The binder covers a face built mostly of β-strands on a DUF4783 domain-containing protein from Bacteroidales, where aromatic and aliphatic side chains lie among charged and polar ones. It is a nanobody, numbered here sequentially along its chain, and each mutant is compared with the incumbent, the best design so far. The structures are computed, and every binding outcome is inferred from them rather than measured.

Target sequence: MKCTLKPENMKSKIMAVTWMFLLLATVAYSQDVVQETSNAFRTGDTAKLVQVMSDKVQIILNGQQQQLAKDAAGKKLSDFFSRNKPASFSVIHQSQKGTSGYMIGQLKTQSGDFRVHCLIASNANKNKITQIRIEKL

Starting binder: QVQLVESGGGLVQVGGSLRLSCVVSGSTFDYYLMGWYRQAPGKRREMVADITSDGVTFYAGSVKGRFTISRDNAKKTSYLQMNNVKPEDTGVYYCRLDGRNSYWGQGTQVTVSS

This is the structural model for those sequences.
Amino acid sequence: MKCTLKPENMKSKIMAVTWMFLLLATVAYSQDVVQETSNAFRTGDTAKLVQVMSDKVQIILNGQQQQLAKDAAGKKLSDFFSRNKPASFSVIHQSQKGTSGYMIGQLKTQSGDFRVHCLIASNANKNKITQIRIEKL
Amino acid sequence: QVQLVESGGGLVQVGGSLRLSCVVSGSTFDYYLMGWYRQAPGKRREMVADITSDGVTFYAGSVKGRFTISRDNAKKTSYLQMNNVKPEDTGVYYCRLDGRNSYWGQGTQVTVSS
């Protein structure tokens, strides 16, 4: 009795496994930016935030918005953290839709709690933050 | 290009109700967030309510339990139902969109009278 696997069955299983790894890789890639951003907010690490920003980023603090180069955005966030020292940060919601995504978190500080929204854009397999919005609760 | 048109503002008695609407025209942009802000004279513009494209809502503490945000994605419209209004709710109410770009409406006046 000869036990043989047909080539079509082997190709189909390899393609299914490949699709599964591709799906896992894309999910992990998206979560790396969310995780890095969450860690940065938790510790007030503006250098880490600048690393994940696009070259220009919209910063919105309590309804006042500016389009800034990422280094200038970093300085503005450093000032925010100096006045609002982080105690904790937790992700409440995140979503991805095509080449864009977002995360929403709650930032607890010594001077009050804030809701944080970050808009994430994917460009050439790099996820970058294009908007950070921080609103006092 | 993209325009936001607020409506429904006006005079309302303390304890009364008012419904604001914001209609988006000009594009089929993905709007992950639609929101309402307000500004009283001499004060900062403050967030009132936000709603994500999949229906997650957030409220300022001062309006929680009294105001309800909703959206109709097919009509590209957000709504702010204002119930049990108070004098401190007086101000200009602005619609906001966040997507690939961010937009503000022109604002609509809400005045709460005793």

Carrying Leu33 to Glu, the binder is predicted to be probably impaired relative to the starting design. Leu33, in CDR1, rests against the target's His117, whereas the mutant cannot be placed with confidence. A carboxylate may be a poor substitute for this nonpolar contact.

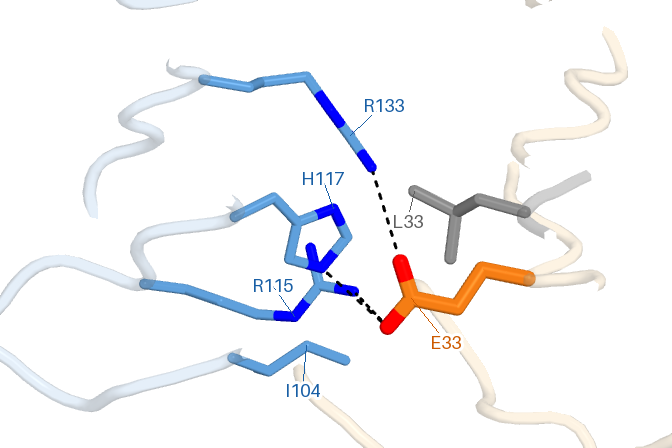
Leu33 to Glu near target Ile104, Arg115, His117 and Arg133, with the old side chain gray, the new one orange and target residues blue. Throughout, dashed lines are the polar contacts of just the one model drawn; the text follows the consensus of the predictions, so the two can differ.

The Asp50 to Lys edit in CDR2 compromises predicted affinity. Asp50 forms salt bridges with the target's Arg115 and Arg133, and with lysine no reliable pose emerges. Reversing the charge presumably turns attraction into repulsion.

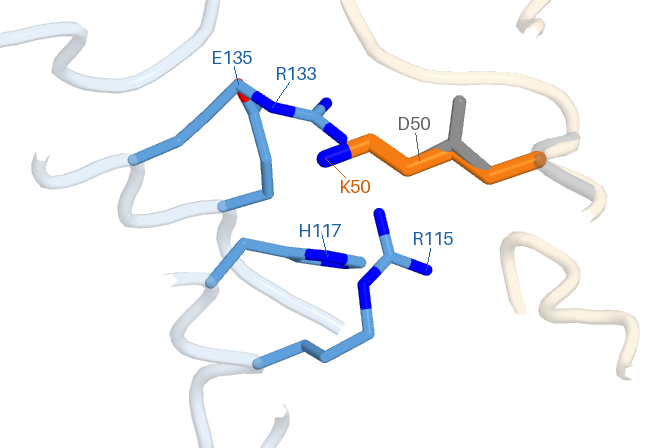
Asp50 to Lys, overlaid on the earlier pose, near target Arg115 and Arg133.

When Tyr32 to Leu is introduced in CDR1, the modelled complex is far tighter. Tyr32 lies against the target's Tyr102 and Leu119, while leucine makes no persistent contact. The binder's Leu33 also leaves target His117, its Tyr37 stops packing against Glu135, and its Arg96 is no longer close to the like-charged Arg133. Relief of that repulsion may help, but the contacts hardly explain so large a gain. This mutant becomes the incumbent.

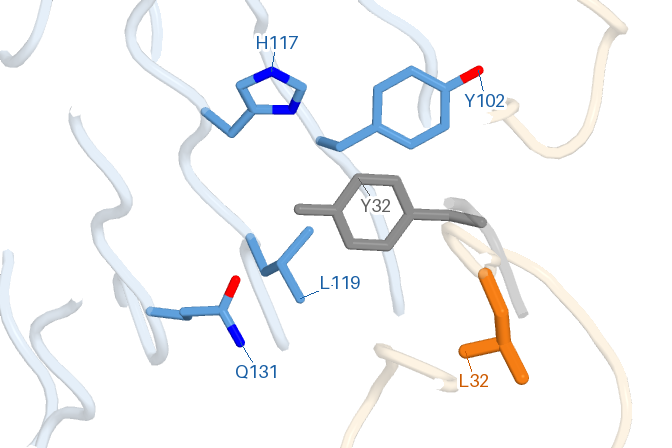
Tyr32 to Leu near target Tyr102, His117 and Leu119.

With Arg96 to Asn in CDR3, predicted binding falls far below the incumbent's. Arg96 hydrogen-bonds to the target's Gln58 and Gln65, and the mutant has no dependable placement. Asparagine is polar too, but probably lacks the reach of arginine.

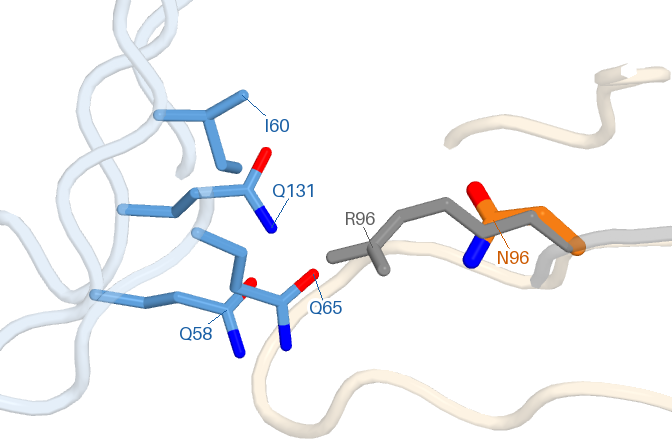
Arg96 to Asn, overlaid on the earlier pose, near target Gln58 and Gln65.

Carrying Val56 to Leu in CDR2, the binder is about unchanged in predicted binding. Leucine packs against the target's His93 as valine does, suggesting room for a larger aliphatic group. Although the binder's Asp50 gains a salt bridge to target Arg115, the incumbent stays.

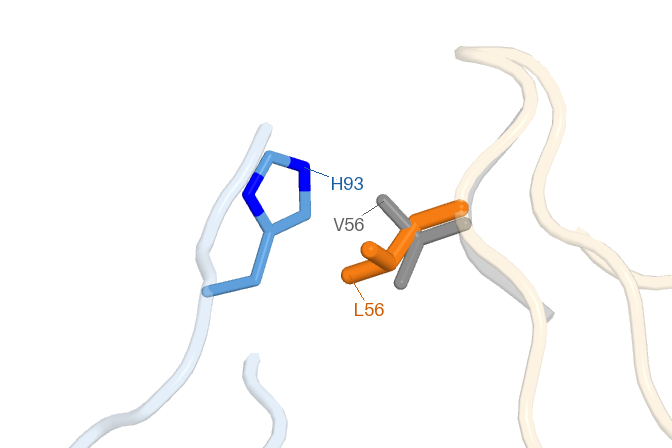
Val56 to Leu beside target His93.

The Phe58 to Tyr edit in CDR2 severely compromises predicted affinity. Phe58 sits against the target's Ile104, Arg115 and His117, but the tyrosine mutant finds no convincing pose. The site appears to fit phenylalanine closely, leaving little room or no partner for an added hydroxyl.

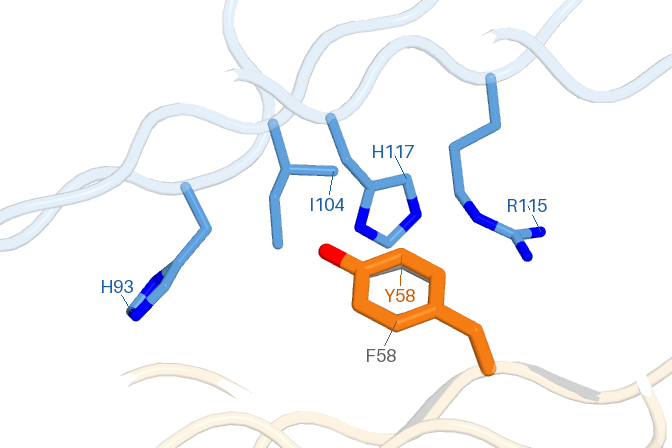
Phe58 to Tyr, overlaid on the earlier pose, near target Ile104, Arg115 and His117.

When Val56 to Ser is introduced, the computed complex is much weaker. Valine's contact with target His93 disappears, serine finds no lasting replacement, and the binder adopts a different pose. A small polar residue seemingly offers too little nonpolar surface here.

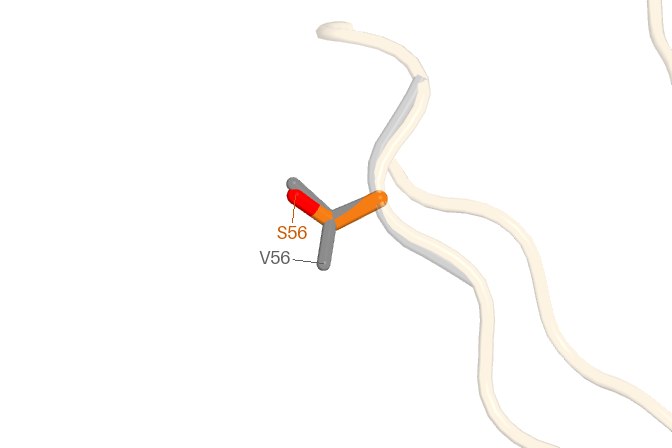
Val56 to Ser, with the earlier binder overlaid on the mutant's pose.

With Arg100 to Lys in CDR3, predicted binding stays about level. Arginine hydrogen-bonds to Thr99 in a target loop, whereas lysine holds no consistent contact. That bond appears dispensable in this design, and the incumbent is retained.

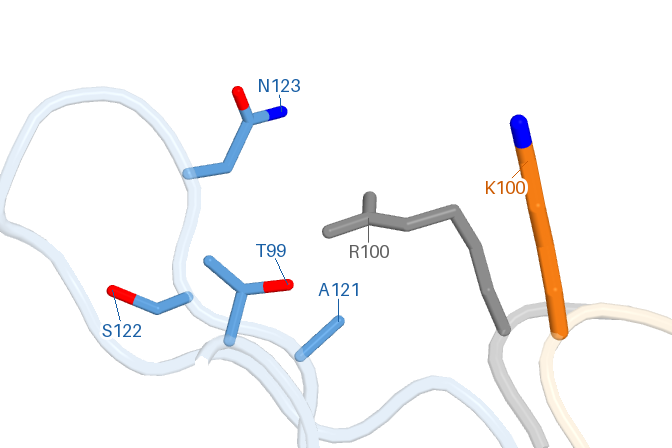
Arg100 to Lys near target Thr99 and Ala121.

Carrying Arg96 to Tyr, the binder is predicted to be greatly impaired. No trustworthy pose replaces the one in which arginine bonds to target Gln58 and Gln65. Together with the asparagine mutant, this suggests that the glutamines favor a long, flexible hydrogen-bond donor.

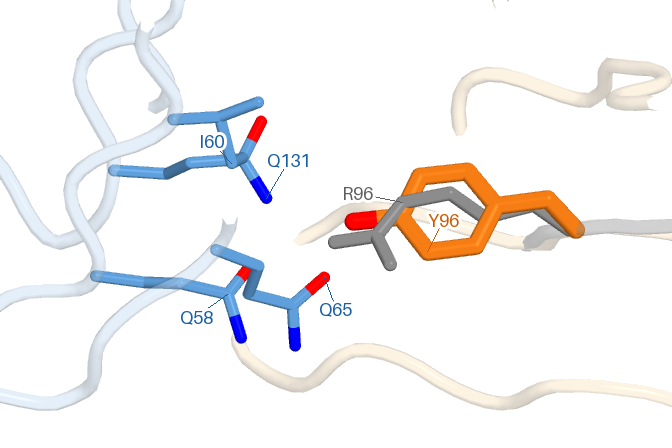
Arg96 to Tyr, overlaid on the earlier pose, near target Gln58 and Gln65.

The Val56 to Met edit largely spares predicted affinity. Methionine preserves the packing against target His93, although the binder's Ser102 loses its hydrogen bond to target Gln58. Nonpolar character seems to matter more than exact shape, and valine stays.

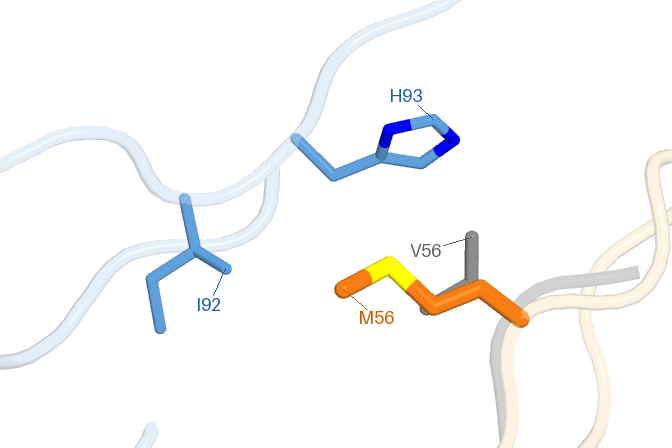
Val56 to Met near target Ile92 and His93.

When Gly99 to Lys is introduced in CDR3, the modelled complex is essentially no different. Either residue only grazes the target's Leu119, which may explain the tolerance. Elsewhere, the binder's Asp50 gains a salt bridge to target Arg115, its Arg96 approaches the like-charged Arg133, and its Thr52 loses a hydrogen bond to Tyr102. The edit is not kept.

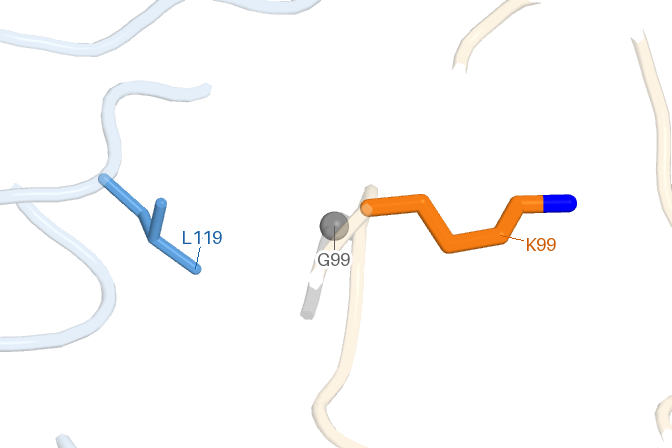
Gly99 to Lys beside target Leu119.

With Leu33 to Met, predicted binding rises above the incumbent's. Leucine here contacts the target's Leu119, whereas methionine lies against Ile104 and His117, and the binder's Asp54 shifts its hydrogen bond from target His93 to Ser95. A flexible, unbranched nonpolar chain may fit this part of the sheet more easily. The edit is carried forward.

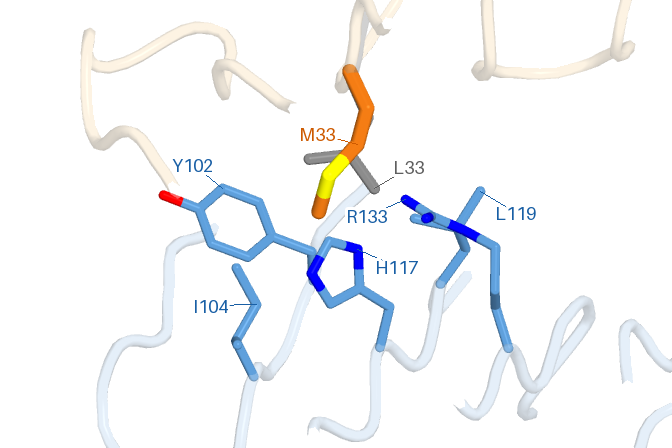
Leu33 to Met near target Ile104, His117 and Leu119.

Carrying Phe58 to Leu, the binder is markedly impaired in predicted binding. Leucine keeps contact with target Arg115 but exchanges Ile104 for Ile92. The binder's Thr52 and Asp54 lose their hydrogen bonds to target Tyr102, and its Leu32 leaves Gly101. The phenyl ring may therefore help seat the surrounding loops, a role that neither leucine nor tyrosine fills.

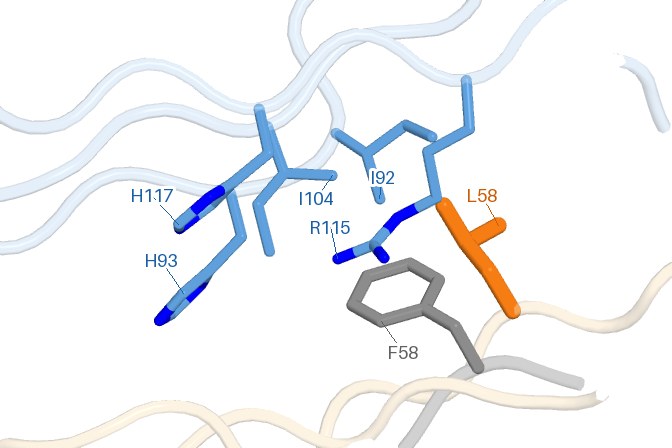
Phe58 to Leu near target Ile92, Ile104 and Arg115.

The Asp98 to Tyr edit in CDR3 sharply compromises predicted affinity. Asp98 hydrogen-bonds to the target's Gln131, and the mutant's placement is uncertain. A bulky neutral ring is probably ill suited to a polar site near target Arg133.

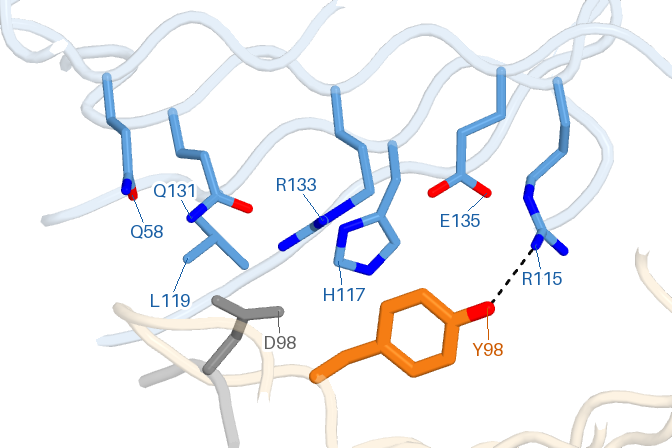
Asp98 to Tyr near target Leu119, Gln131 and Arg133.

When Ser53 to Asp is introduced in CDR2, the computed complex is tighter. Serine touches the target's Lys97, while aspartate hydrogen-bonds to Tyr102, a bond the binder's Thr52 gives up. The binder's Leu32 now meets target Lys97, and its Asp54 returns from Ser95 to His93. A negative charge near that lysine plausibly helps, and the mutant becomes the incumbent.

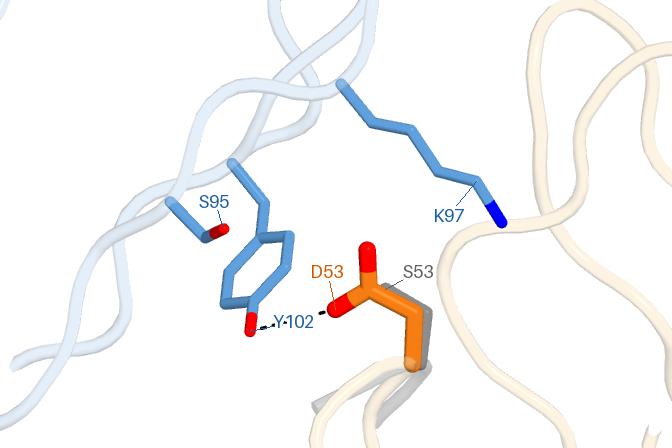
Ser53 to Asp near target Ser95, Lys97 and Tyr102.

With Tyr31 to Met in CDR1, predicted binding improves. Neither residue is in sustained contact with the target, although the binder's Arg100 gains a hydrogen bond to the backbone of target Thr99. The contacts offer no direct explanation, so the effect may be one of loop conformation. The edit is kept.

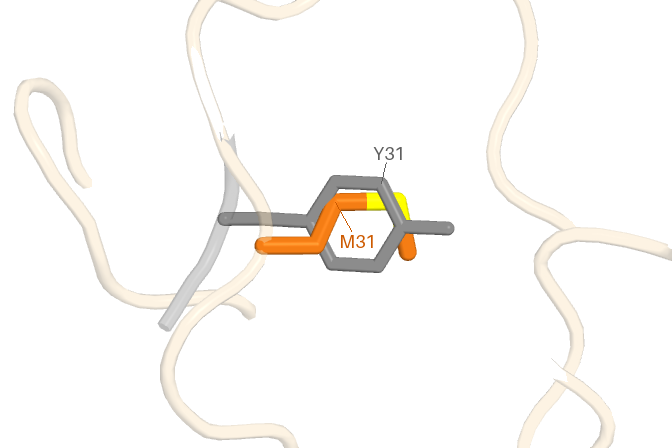
Tyr31 to Met, with no target residue close enough to be drawn.

Carrying Met33 to Phe, the binder is predicted to be impaired. Methionine now only brushes target Ile104, His117 and Arg133, whereas phenylalanine packs against Tyr102, His117 and Leu119. The binder's Asp50 gains a hydrogen bond to target His117 and its Asp98 a salt bridge to Arg133, while its Leu32 leaves Ser100. The added contacts do not account for the decline, though a rigid ring may fit less easily than methionine.

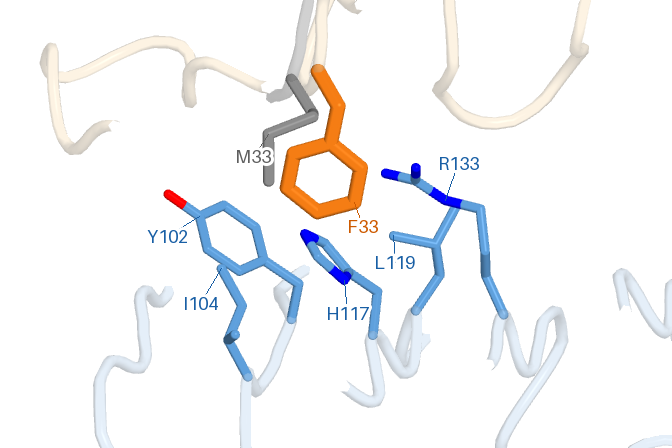
Met33 to Phe near target Tyr102, His117 and Leu119.

The Asp50 to Tyr edit greatly compromises predicted affinity. Tyrosine packs against and hydrogen-bonds to target Arg133 but cannot reproduce aspartate's salt bridge. The binder's Met33 gains contact with target Tyr102, and its Arg100 loses the bond to the Thr99 backbone. As with lysine, loss of the negative charge is the likely cause.

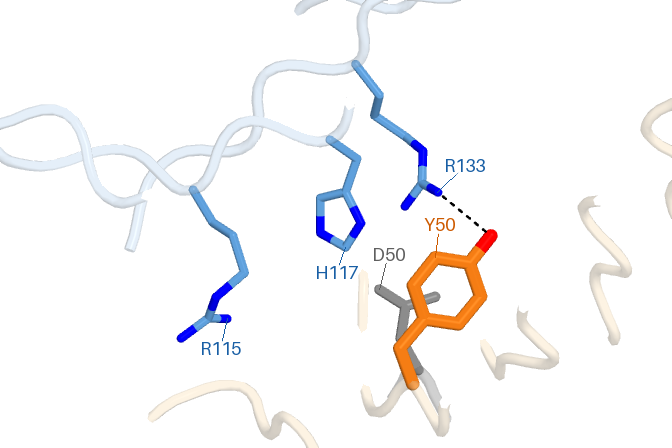
Asp50 to Tyr near target Arg115, His117 and Arg133.

The best design overall combines Tyr31 to Met, Tyr32 to Leu, Leu33 to Met and Ser53 to Asp. It is predicted to bind far better than the starting design, through a confidently modelled interface.

Final binder: QVQLVESGGGLVQVGGSLRLSCVVSGSTFDMLMMGWYRQAPGKRREMVADITDDGVTFYAGSVKGRFTISRDNAKKTSYLQMNNVKPEDTGVYYCRLDGRNSYWGQGTQVTVSS

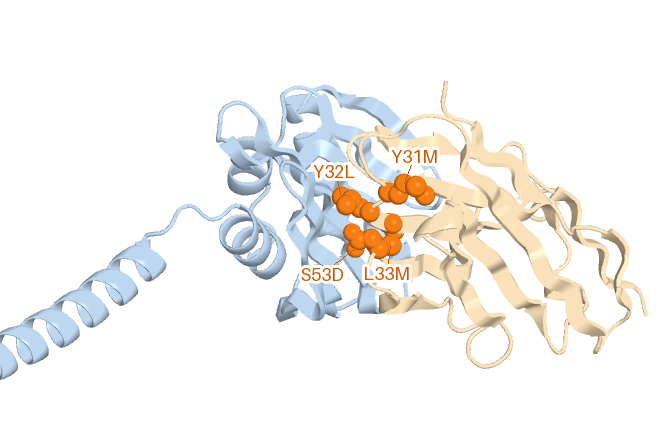
The final complex, with the target pale blue, the binder pale orange and side chains that differ from the start as orange spheres.

For this target, the predictions favor acidic side chains opposite its basic ones. In the final model, the binder's Asp50 forms a salt bridge with target Arg133, and its Asp53 pairs with Lys97 while bonding to Tyr102. In CDR3, they favor Arg96 reaching the target's Gln58 and Gln65, and Asp98 meeting Gln131.

The favored nonpolar contacts are binder Phe58 against target Ile92, Ile104 and Arg115, and valine, leucine or methionine at binder position 56 against His93. CDR1 fares best with methionine at 31 and 33 and leucine at 32, which finally rests on target Ser100, Gly101 and Tyr102. Binder positions 99 and 100 tolerate lysine, while framework contacts from Tyr37, Arg44, Met47 and Trp104 remain untested.

The predictions disfavor lysine or tyrosine at binder position 50, tyrosine or leucine at 58, asparagine or tyrosine at 96, tyrosine at 98, serine at 56, and phenylalanine or, probably, glutamate at 33. Matching charge and shape appears to count for more than adding contacts.